Nanobody mutations at the U-box domain of LubX

The chemical problem at this site was to cover nonpolar side chains while accommodating the charges and backbone groups beside them. The target was the U-box domain of LubX, an E3 ubiquitin-protein ligase from Legionella pneumophila, and the binder was a nanobody (VHH). All structures and binding effects were computed, and none was measured experimentally.

Target sequence: TTPTMLTCPIDSGFLKDPVITPEGFVYNKSSILKWLETKKEDPQSRKPLTAKDLQPFPELLIIVNRFVETQTNY

Starting nanobody: QLQLVESGGGLVQAGGSLRLSCTASGRANLMGWFRQGPGKEREFVALINWSAGSTYYADSVKGRFTISRDNAKNTLYLQMNSLKSEDTAVYYCAALRIDLSEPNLYVYWGKGTRVTVSS

Predicted starting complex, target first:
């Protein structure tokens, strides 16, 4: 089974393609891109945001999963 | 609010070494470094699990860069050896706070310190 993982605030699903905004929030890339189609702002900070401001961080999933395993007992 | 202050950047010749420091105003679960070279997207460099000490590196820096921390000073270090011109970038300290009860992740960024590697 998949361990408990962090979720995206937009889609409420597990993080799977994480991107980071300049304000430090993390979203699934597909979800934040869809949000930006109609709203040019960070969903949480409400500051201006465009797709080019998104920082991909694919290594995050491996690092976070290993971190969670060290913090949780089954 | 978590504040991160980088220092240690500068001009160095290829093959040389430089040590970056980042002092944090508080604790984070993971801390590390990203960099952004001229005309490039910001990319991951290294990360350390603060409590456990386990480290992660981008392939491009493995064997040349070493991340470490000093818990008493709340300070993160990046030792950069065998520097190459492609290491030229603004280096950003990053702190990741993970709240498993929400759950969420938040990334705090420093302002960056510039490293220029001359050939």
């Amino acid at each position: 089974t998949t361990p408990t993982m962090l979720t995206c605030p937009i889609d409420s699903g597990f993080l799977k393609d994480p991107v980071i905004t300049p304000e430090g929030f993390v979203y699934n890339k597909s979800s934040i891109l869809k949000w930006l189609e109609t709203k040019k702002e960070d969903p949480q900070s409400r500051k201006p945001l465009t797709a080019k401001d998104l920082q991909p961080f694919p290594e995050l999933l491996i690092i976070v999963n290993r971190f969670v395993e060290t913090q949780t007992n089954y | 609010q978590l504040q991160l202050v980088e220092s240690g950047g500068g001009l160095v010749q290829a093959g040389g070494s430089l040590r970056l420091s980042c002092t944090a105003s508080g604790r984070a679960n993971l801390m590390g470094w990203f960099r952004q070279g001229p005309g490039k997207e910001r990319e991951f460099v290294a990360l350390i699990n603060w409590s456990a000490g386990s480290t992660y590196y981008a392939d491009s820096v493995k064997g040349r860069f070493t991340i470490s921390r000093d818990n008493a000073k709340n300070t993160l270090y990046l030792q950069m050896n065998s520097l190459k011109s492609e290491d030229t970038a603004v280096y950003y300290c990053a702190a990741l706070r993970i709240d498993l009860s929400e759950p969420n992740l938040y990334v705090y960024w420093g302002k960056g310190t510039r490293v220029t590697v001359s050939s």

Residues were numbered sequentially along each chain, without an antibody numbering scheme. On the target, a helix presented Leu60, Ile63, Val64 and Phe67 alongside the charged Glu59 and Arg66. Strands contributed Ile20, Gly24, Phe25 and Val26, and loops supplied Met5, Leu6, Thr7, Glu23, Gln55 and Phe57. Each mutant was built on and compared with the reference, meaning the best design so far, initially the starting nanobody.

Mutant 1. Leu30→Tyr put a larger, aromatic side chain in the binder's first complementarity-determining region (CDR1), where leucine had rested against target Ile63. The predicted effect was strongly negative, and the reference was kept. The mutant could not be placed reliably on the target, so its contacts were unknown. There may have been too little room for a ring beside the helix.

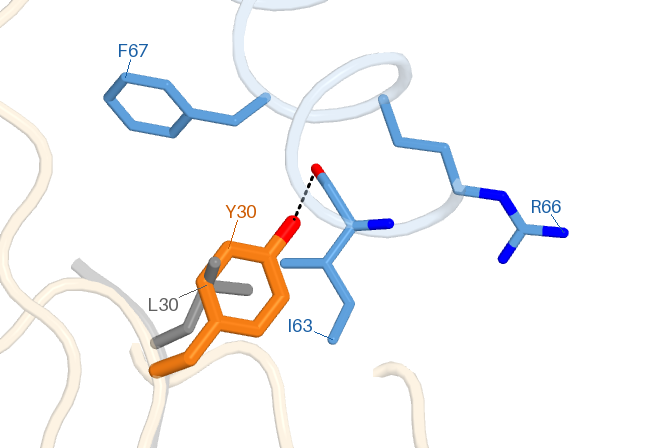
Leu30→Tyr with target Ile63, Arg66 and Phe67, showing the old side chain in gray, the new one in orange and target residues in blue. Each close-up shows one of several predicted models, with close polar atoms joined by dashes; the text follows the consensus of the predictions, so the two can differ.

Mutant 2. Leu105→Arg introduced a positive charge into CDR3, at a residue that had touched target Leu6, Val26 and Leu60. The mutation was predicted to destabilize the complex severely and was dropped. No dependable binding geometry emerged. A likely cause was the cost of removing water from a charged group among hydrocarbon side chains.

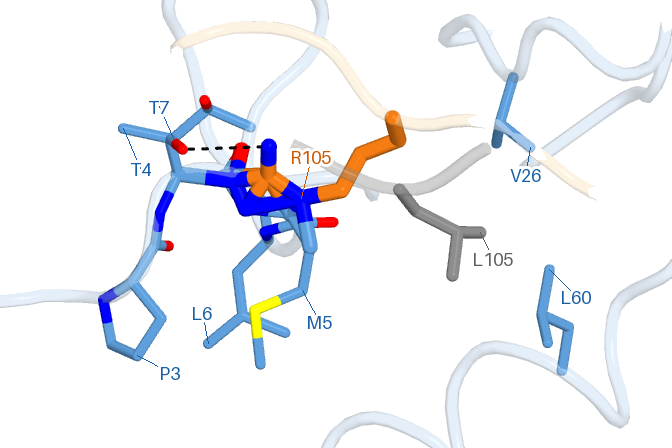
Leu105→Arg with target residues including Leu6, Val26 and Leu60.

Mutant 3. Asn29→Leu replaced a polar CDR1 residue lying against target Phe67 with a nonpolar one of similar size. The predicted effect was negative, so asparagine stayed. The binder's placement became uncertain, leaving no contacts to interpret. Despite its aromatic neighbor, this position may have needed a polar group to face water or shape the loop.

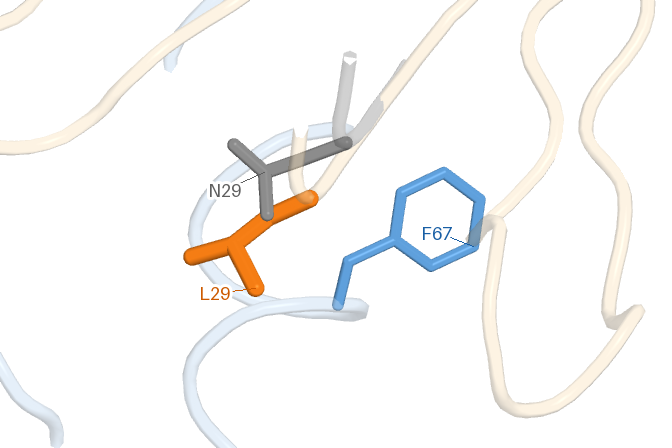
Asn29→Leu with target Phe67.

Mutant 4. Asn49→Tyr enlarged a CDR2 residue that had also contacted target Phe67. The predicted effect was neutral, and the reference did not change. Tyrosine lay against target Ile63, Arg66 and Phe67 and hydrogen-bonded to the Ile63 backbone, while binder Tyr56 gained contact with target Glu59. The contacts did not explain why this broader interface brought no advantage.

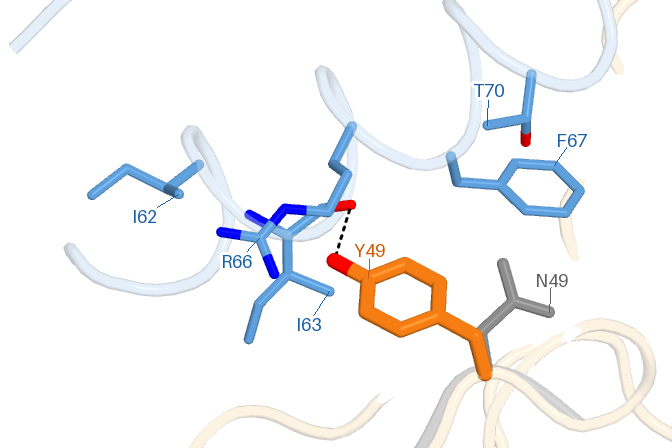
Asn49→Tyr with target Ile62, Ile63, Arg66, Phe67 and Thr70.

Mutant 5. Ile98→Val removed one carbon from a CDR3 side chain that had spanned target Leu6 and Phe67. Predicted stability was about the same, and isoleucine was retained. Valine still reached Phe67, but both it and binder Leu105 lost contact with target Leu6. A somewhat shorter aliphatic residue appeared to be tolerated here.

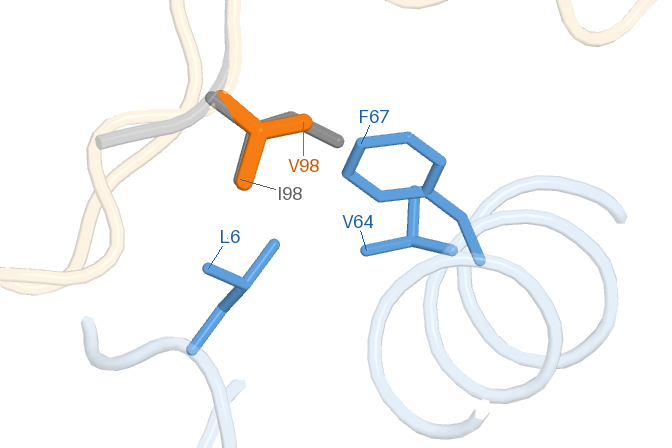
Ile98→Val with target Leu6, Val64 and Phe67.

Mutant 6. Leu96→Val shortened a residue near the base of CDR3 that had only grazed target Phe57 and Leu60. The predicted effect was probably negative, and the mutation was set aside. Valine had no consistent contact with the target, although binder Ile98 gained one with target Val64. If the loss was real, leucine may have helped fill space or support the loop.

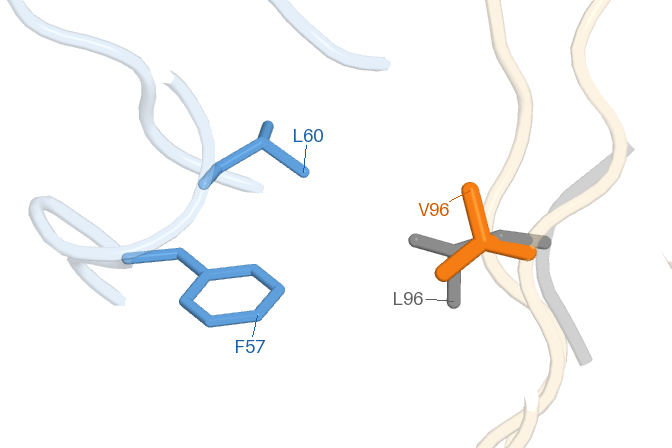
Leu96→Val with target Phe57 and Leu60.

Mutant 7. Leu30→Trp, Tyr56→Asp and Asn104→Leu were made together. Binder Leu30 had touched target Ile63, Tyr56 at the edge of CDR2 had covered target Ile63 and Arg66, and Asn104 in CDR3 had brushed target Leu6. The combination was predicted to destabilize the complex greatly and was discarded. It gave no trustworthy bound arrangement. Crowding by tryptophan would fit the earlier result with tyrosine at position 30, but loss of the ring at 56 or the change at 104 could also have contributed.

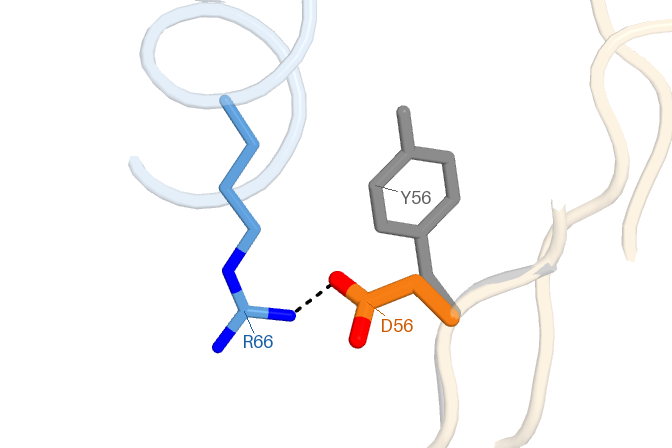
Tyr56→Asp with target Arg66, with the old binder superimposed on the new pose.

Mutant 8. Leu105→Glu placed a negative charge where leucine had met target Leu6, Val26 and Leu60. A large negative effect was predicted, and the reference stood. The mutant's position on the target was poorly defined. Since arginine had fared similarly, the likely difficulty was burying a charge of either sign in this nonpolar patch.

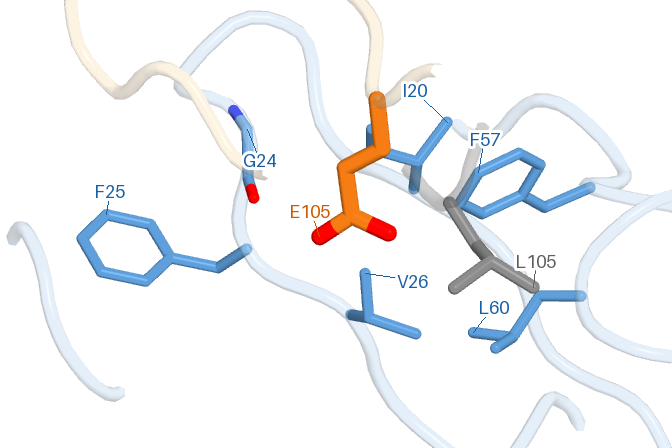
Leu105→Glu with target Ile20, Gly24, Phe25, Val26, Phe57 and Leu60, with the old binder overlaid on the new pose.

Mutant 9. Asn104→Thr, Leu105→Met and Tyr106→Arg changed consecutive CDR3 residues. Asn104 had skimmed target Leu6, and Leu105 had sat against target Leu6, Val26 and Leu60. Tyr106 had lain along target Glu23, Gly24 and Phe25, hydrogen-bonding to the Glu23 backbone. The predicted effect was strongly positive, and this mutant became the reference. Thr104 remained marginal, Met105 kept leucine's partners, and Arg106 kept the hydrogen bond and the Phe25 contact. Flexible methionine may have fitted the patch better, and arginine may have complemented the acidic Glu23, but this comparison could not divide the credit.

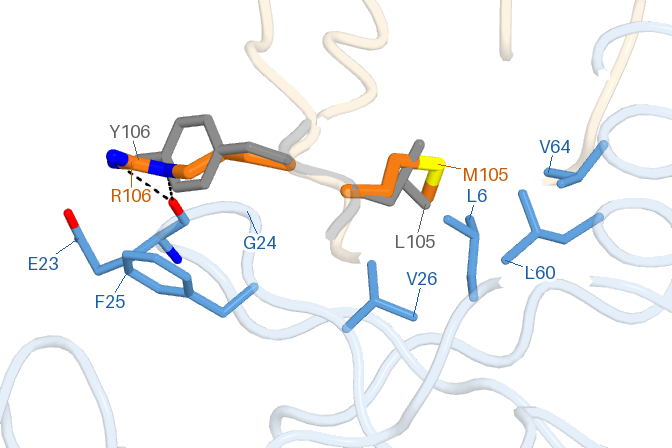
Leu105→Met and Tyr106→Arg with target Leu6, Glu23, Gly24, Phe25, Val26, Leu60 and Val64.

Mutant 10. Asn29→Asp exchanged an amide for a carboxylate of nearly the same shape beside target Phe67. The mutation was predicted to stabilize the complex slightly and was carried into the reference. Aspartate kept the Phe67 contact, and no new interaction accounted for the gain. An effect on loop conformation or longer-range electrostatics was possible.

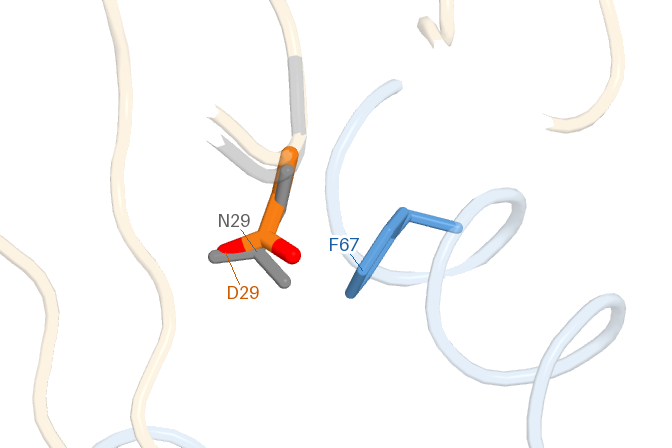
Asn29→Asp with target Phe67.

Mutant 11. Asp29→Ile put a branched hydrocarbon at the same position, where aspartate had touched target Phe67. The predicted effect was negative and large, so aspartate remained. Isoleucine still met Phe67. Elsewhere, binder Thr55 gained a backbone hydrogen bond to target Arg66 and binder Thr104 reached target Pro9, while binder Arg42, Phe44 and Leu100 lost packing against target Gln55, Phe57 and Gln71, respectively. These scattered changes suggested that the binder had shifted. Together with the leucine result, the outcome pointed to a preference for a small polar residue at 29.

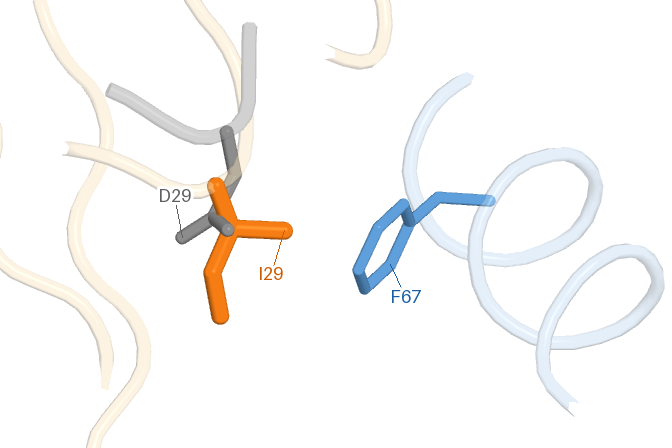
Asp29→Ile with target Phe67.

Mutant 12. Arg106→Tyr restored the starting residue where arginine had hydrogen-bonded to the target's Glu23 backbone and touched its Gly24 and Phe25. This was predicted to destabilize the complex, and arginine was kept. Tyrosine preserved those interactions and added packing against Glu23, while binder Leu30 and Trp109 gained contact with target Ile63 and Gln55, respectively. However, backbone hydrogen bonds from binder Arg42 to target Gln55 and from binder Pro103 to target Thr7 were lost, as was the contact of binder Phe44 with target Ile63. In this background, the cost may have arisen away from the mutated residue.

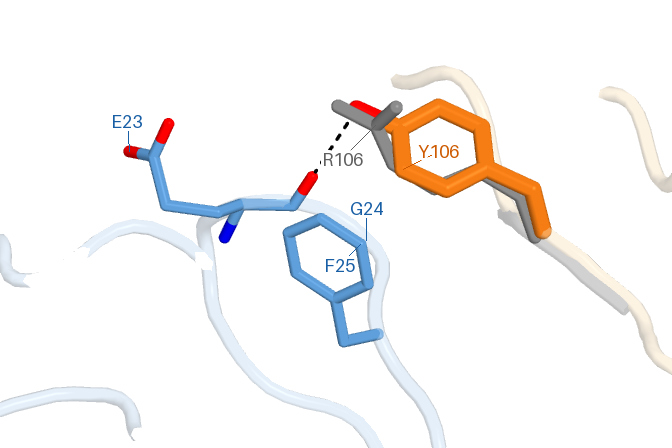
Arg106→Tyr with target Glu23, Gly24 and Phe25.

Mutant 13. Ile98→Tyr introduced a ring where isoleucine had fitted against target Val64 and Phe67. A negative effect was predicted, leaving the reference unchanged. Tyrosine reached target Leu6, Phe67 and Val68 but no longer Val64. Binder Thr104 gained target Pro9, whereas binder Arg42, Leu100 and Pro103 lost packing against target Gln55, Gln71 and Leu6, respectively. Because valine had been tolerated, excess bulk displacing other contacts was a plausible explanation.

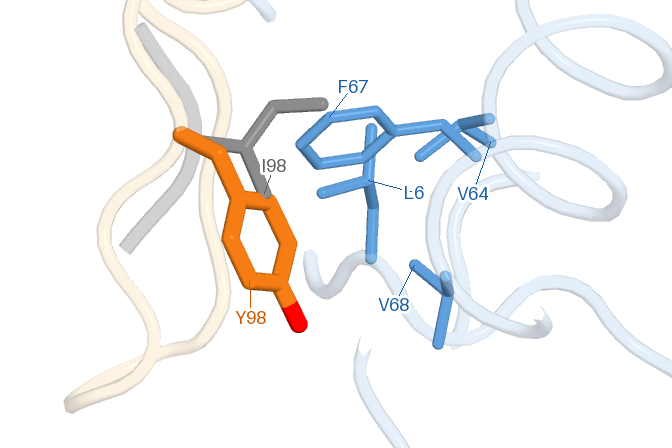
Ile98→Tyr with target Leu6, Val64, Phe67 and Val68.

Mutant 14. Pro103→Gln changed a CDR3 residue that had lain along target Met5, Leu6 and Thr7 and hydrogen-bonded to Thr7 through its backbone. The mutation was predicted to stabilize the complex, and the mutant became the reference. Glutamine kept the bonding and packing with Thr7 and traded the other packing contacts for a hydrogen bond to the Met5 backbone. The gain probably reflected glutamine's ability to donate hydrogen bonds, which proline lacks, although a freer backbone may also have helped.

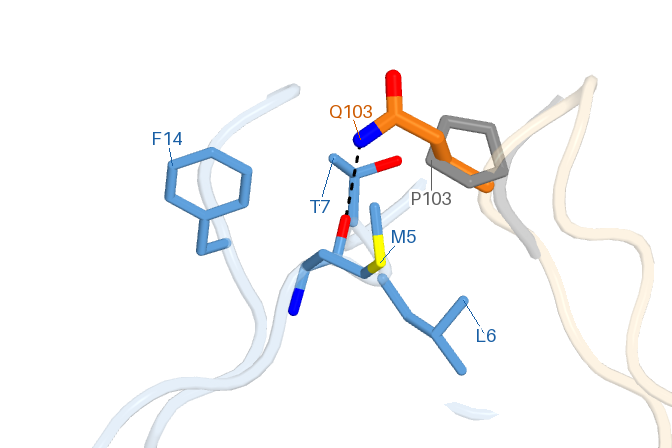
Pro103→Gln with target Met5, Leu6, Thr7 and Phe14.

Mutant 15. Leu47→Ile, Asn49→Thr and Ile98→Met were combined. Binder Leu47, at the start of CDR2, had touched target Ile63. Asn49 had made only glancing contact with target Phe67 and Thr70, and Ile98 had met target Leu6, Val64 and Phe67. The predicted effect was slightly negative, and none of these mutations was kept. Ile47 and Met98 retained their predecessors' partners, and Thr49 settled against Phe67. Binder Ala52 reached target Thr70 and Tyr74, and binder Thr55 gained a backbone hydrogen bond to target Arg66, but binder Leu100 lost target Gln71. The small decline could not be traced to any single mutation or contact.

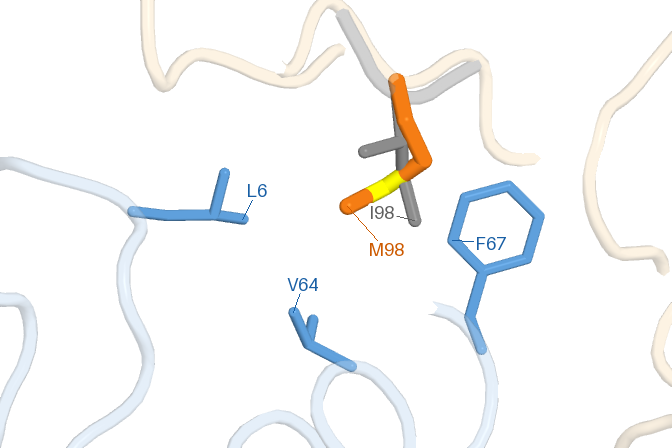
Ile98→Met with target Leu6, Val64 and Phe67.

Mutant 16. Arg106→Tyr was repeated, now with Gln103 in the binder. Arginine had again been bonded to the target's Glu23 backbone and in contact with its Gly24 and Phe25. Predicted stability was essentially unchanged, and arginine stayed. Tyrosine held the same interactions and added packing against Glu23, and binder Leu30 gained target Ile63. The losses elsewhere seen in mutant 12 did not recur, suggesting that arginine's advantage depended on the surrounding loop.

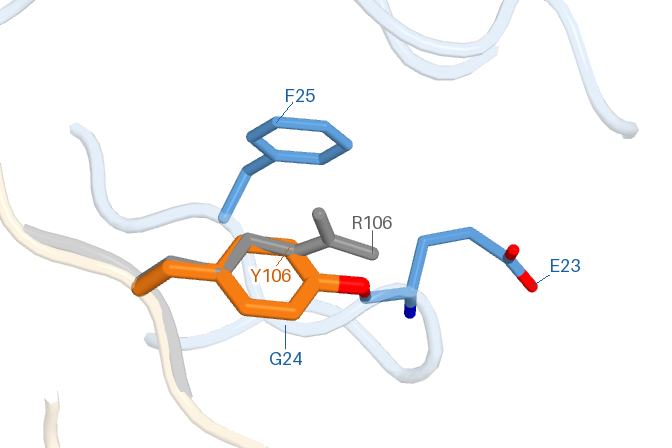
Arg106→Tyr with target Glu23, Gly24 and Phe25.

Mutant 17. Asn49→Phe put an aromatic ring where asparagine had scarcely reached target Phe67 and Thr70. The predicted effect was neutral, and the mutation was not adopted. Phenylalanine rested on target Arg66 and Phe67. Binder Glu41 gained target Pro56, and binder Tyr56 gained target Glu59 and Ile62. Meanwhile, binder Ile98 lost target Leu6, and binder Gln103 lost a backbone hydrogen bond to target Thr7. Gains and losses may have cancelled; as with tyrosine, a ring at 49 was accommodated without clear benefit.

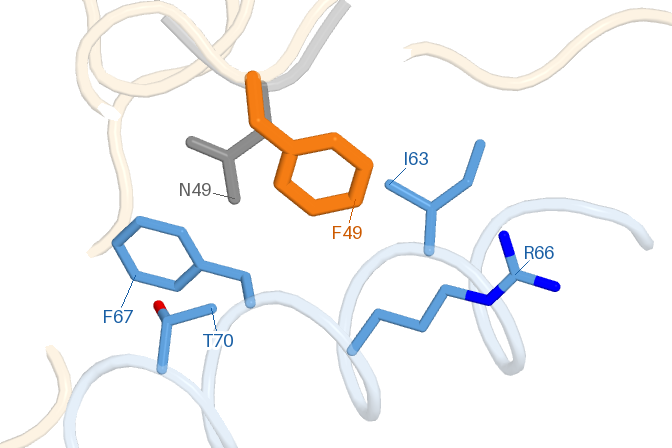
Asn49→Phe with target Ile63, Arg66, Phe67 and Thr70.

The best design overall was mutant 14, which carried Asn29→Asp, Pro103→Gln, Asn104→Thr, Leu105→Met and Tyr106→Arg. Their combined predicted effect relative to the start was strongly positive, and the interface was modelled with confidence.

Final nanobody: QLQLVESGGGLVQAGGSLRLSCTASGRADLMGWFRQGPGKEREFVALINWSAGSTYYADSVKGRFTISRDNAKNTLYLQMNSLKSEDTAVYYCAALRIDLSEQTMRVYWGKGTRVTVSS

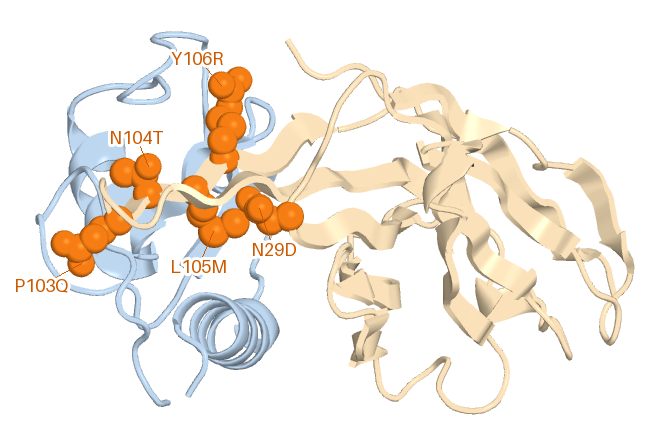
The whole final complex, with the target in pale blue, the binder in pale orange and the side chains that differ from the start as orange spheres.

Along the target helix and the adjoining loop, the predictions favored a design with mostly nonpolar coverage. Binder Phe44, Leu47 and Tyr56 surrounded target Ile63, binder Asp29, Leu30 and Ile98 met target Phe67, and binder Phe34 and Phe44 covered target Phe57. Binder Val107 and Trp109 extended this coverage to target Ile20. Hydrogen bonds involving backbone groups linked binder Arg42, Gln103, Arg106 and Val107 to target Gln55, Thr7, Glu23 and Gly24, respectively. Several of these binder positions were never varied, so their preferences remained untested.

Among the varied positions, the predictions favored a small polar residue at 29, with aspartate slightly ahead, leucine at 30, and isoleucine or valine at 98. Leucine was probably preferable to valine at 96. They favored glutamine over proline at 103 and an uncharged, nonpolar side chain at 105, although methionine was never tested alone. At 106, arginine and tyrosine both bonded to the target backbone, and arginine matched or exceeded tyrosine depending on the background. The changes to avoid were a charge at 105, aromatic bulk at 30 or 98, and a branched hydrocarbon at 29. Aromatic residues at 49 added contacts without improving predicted stability.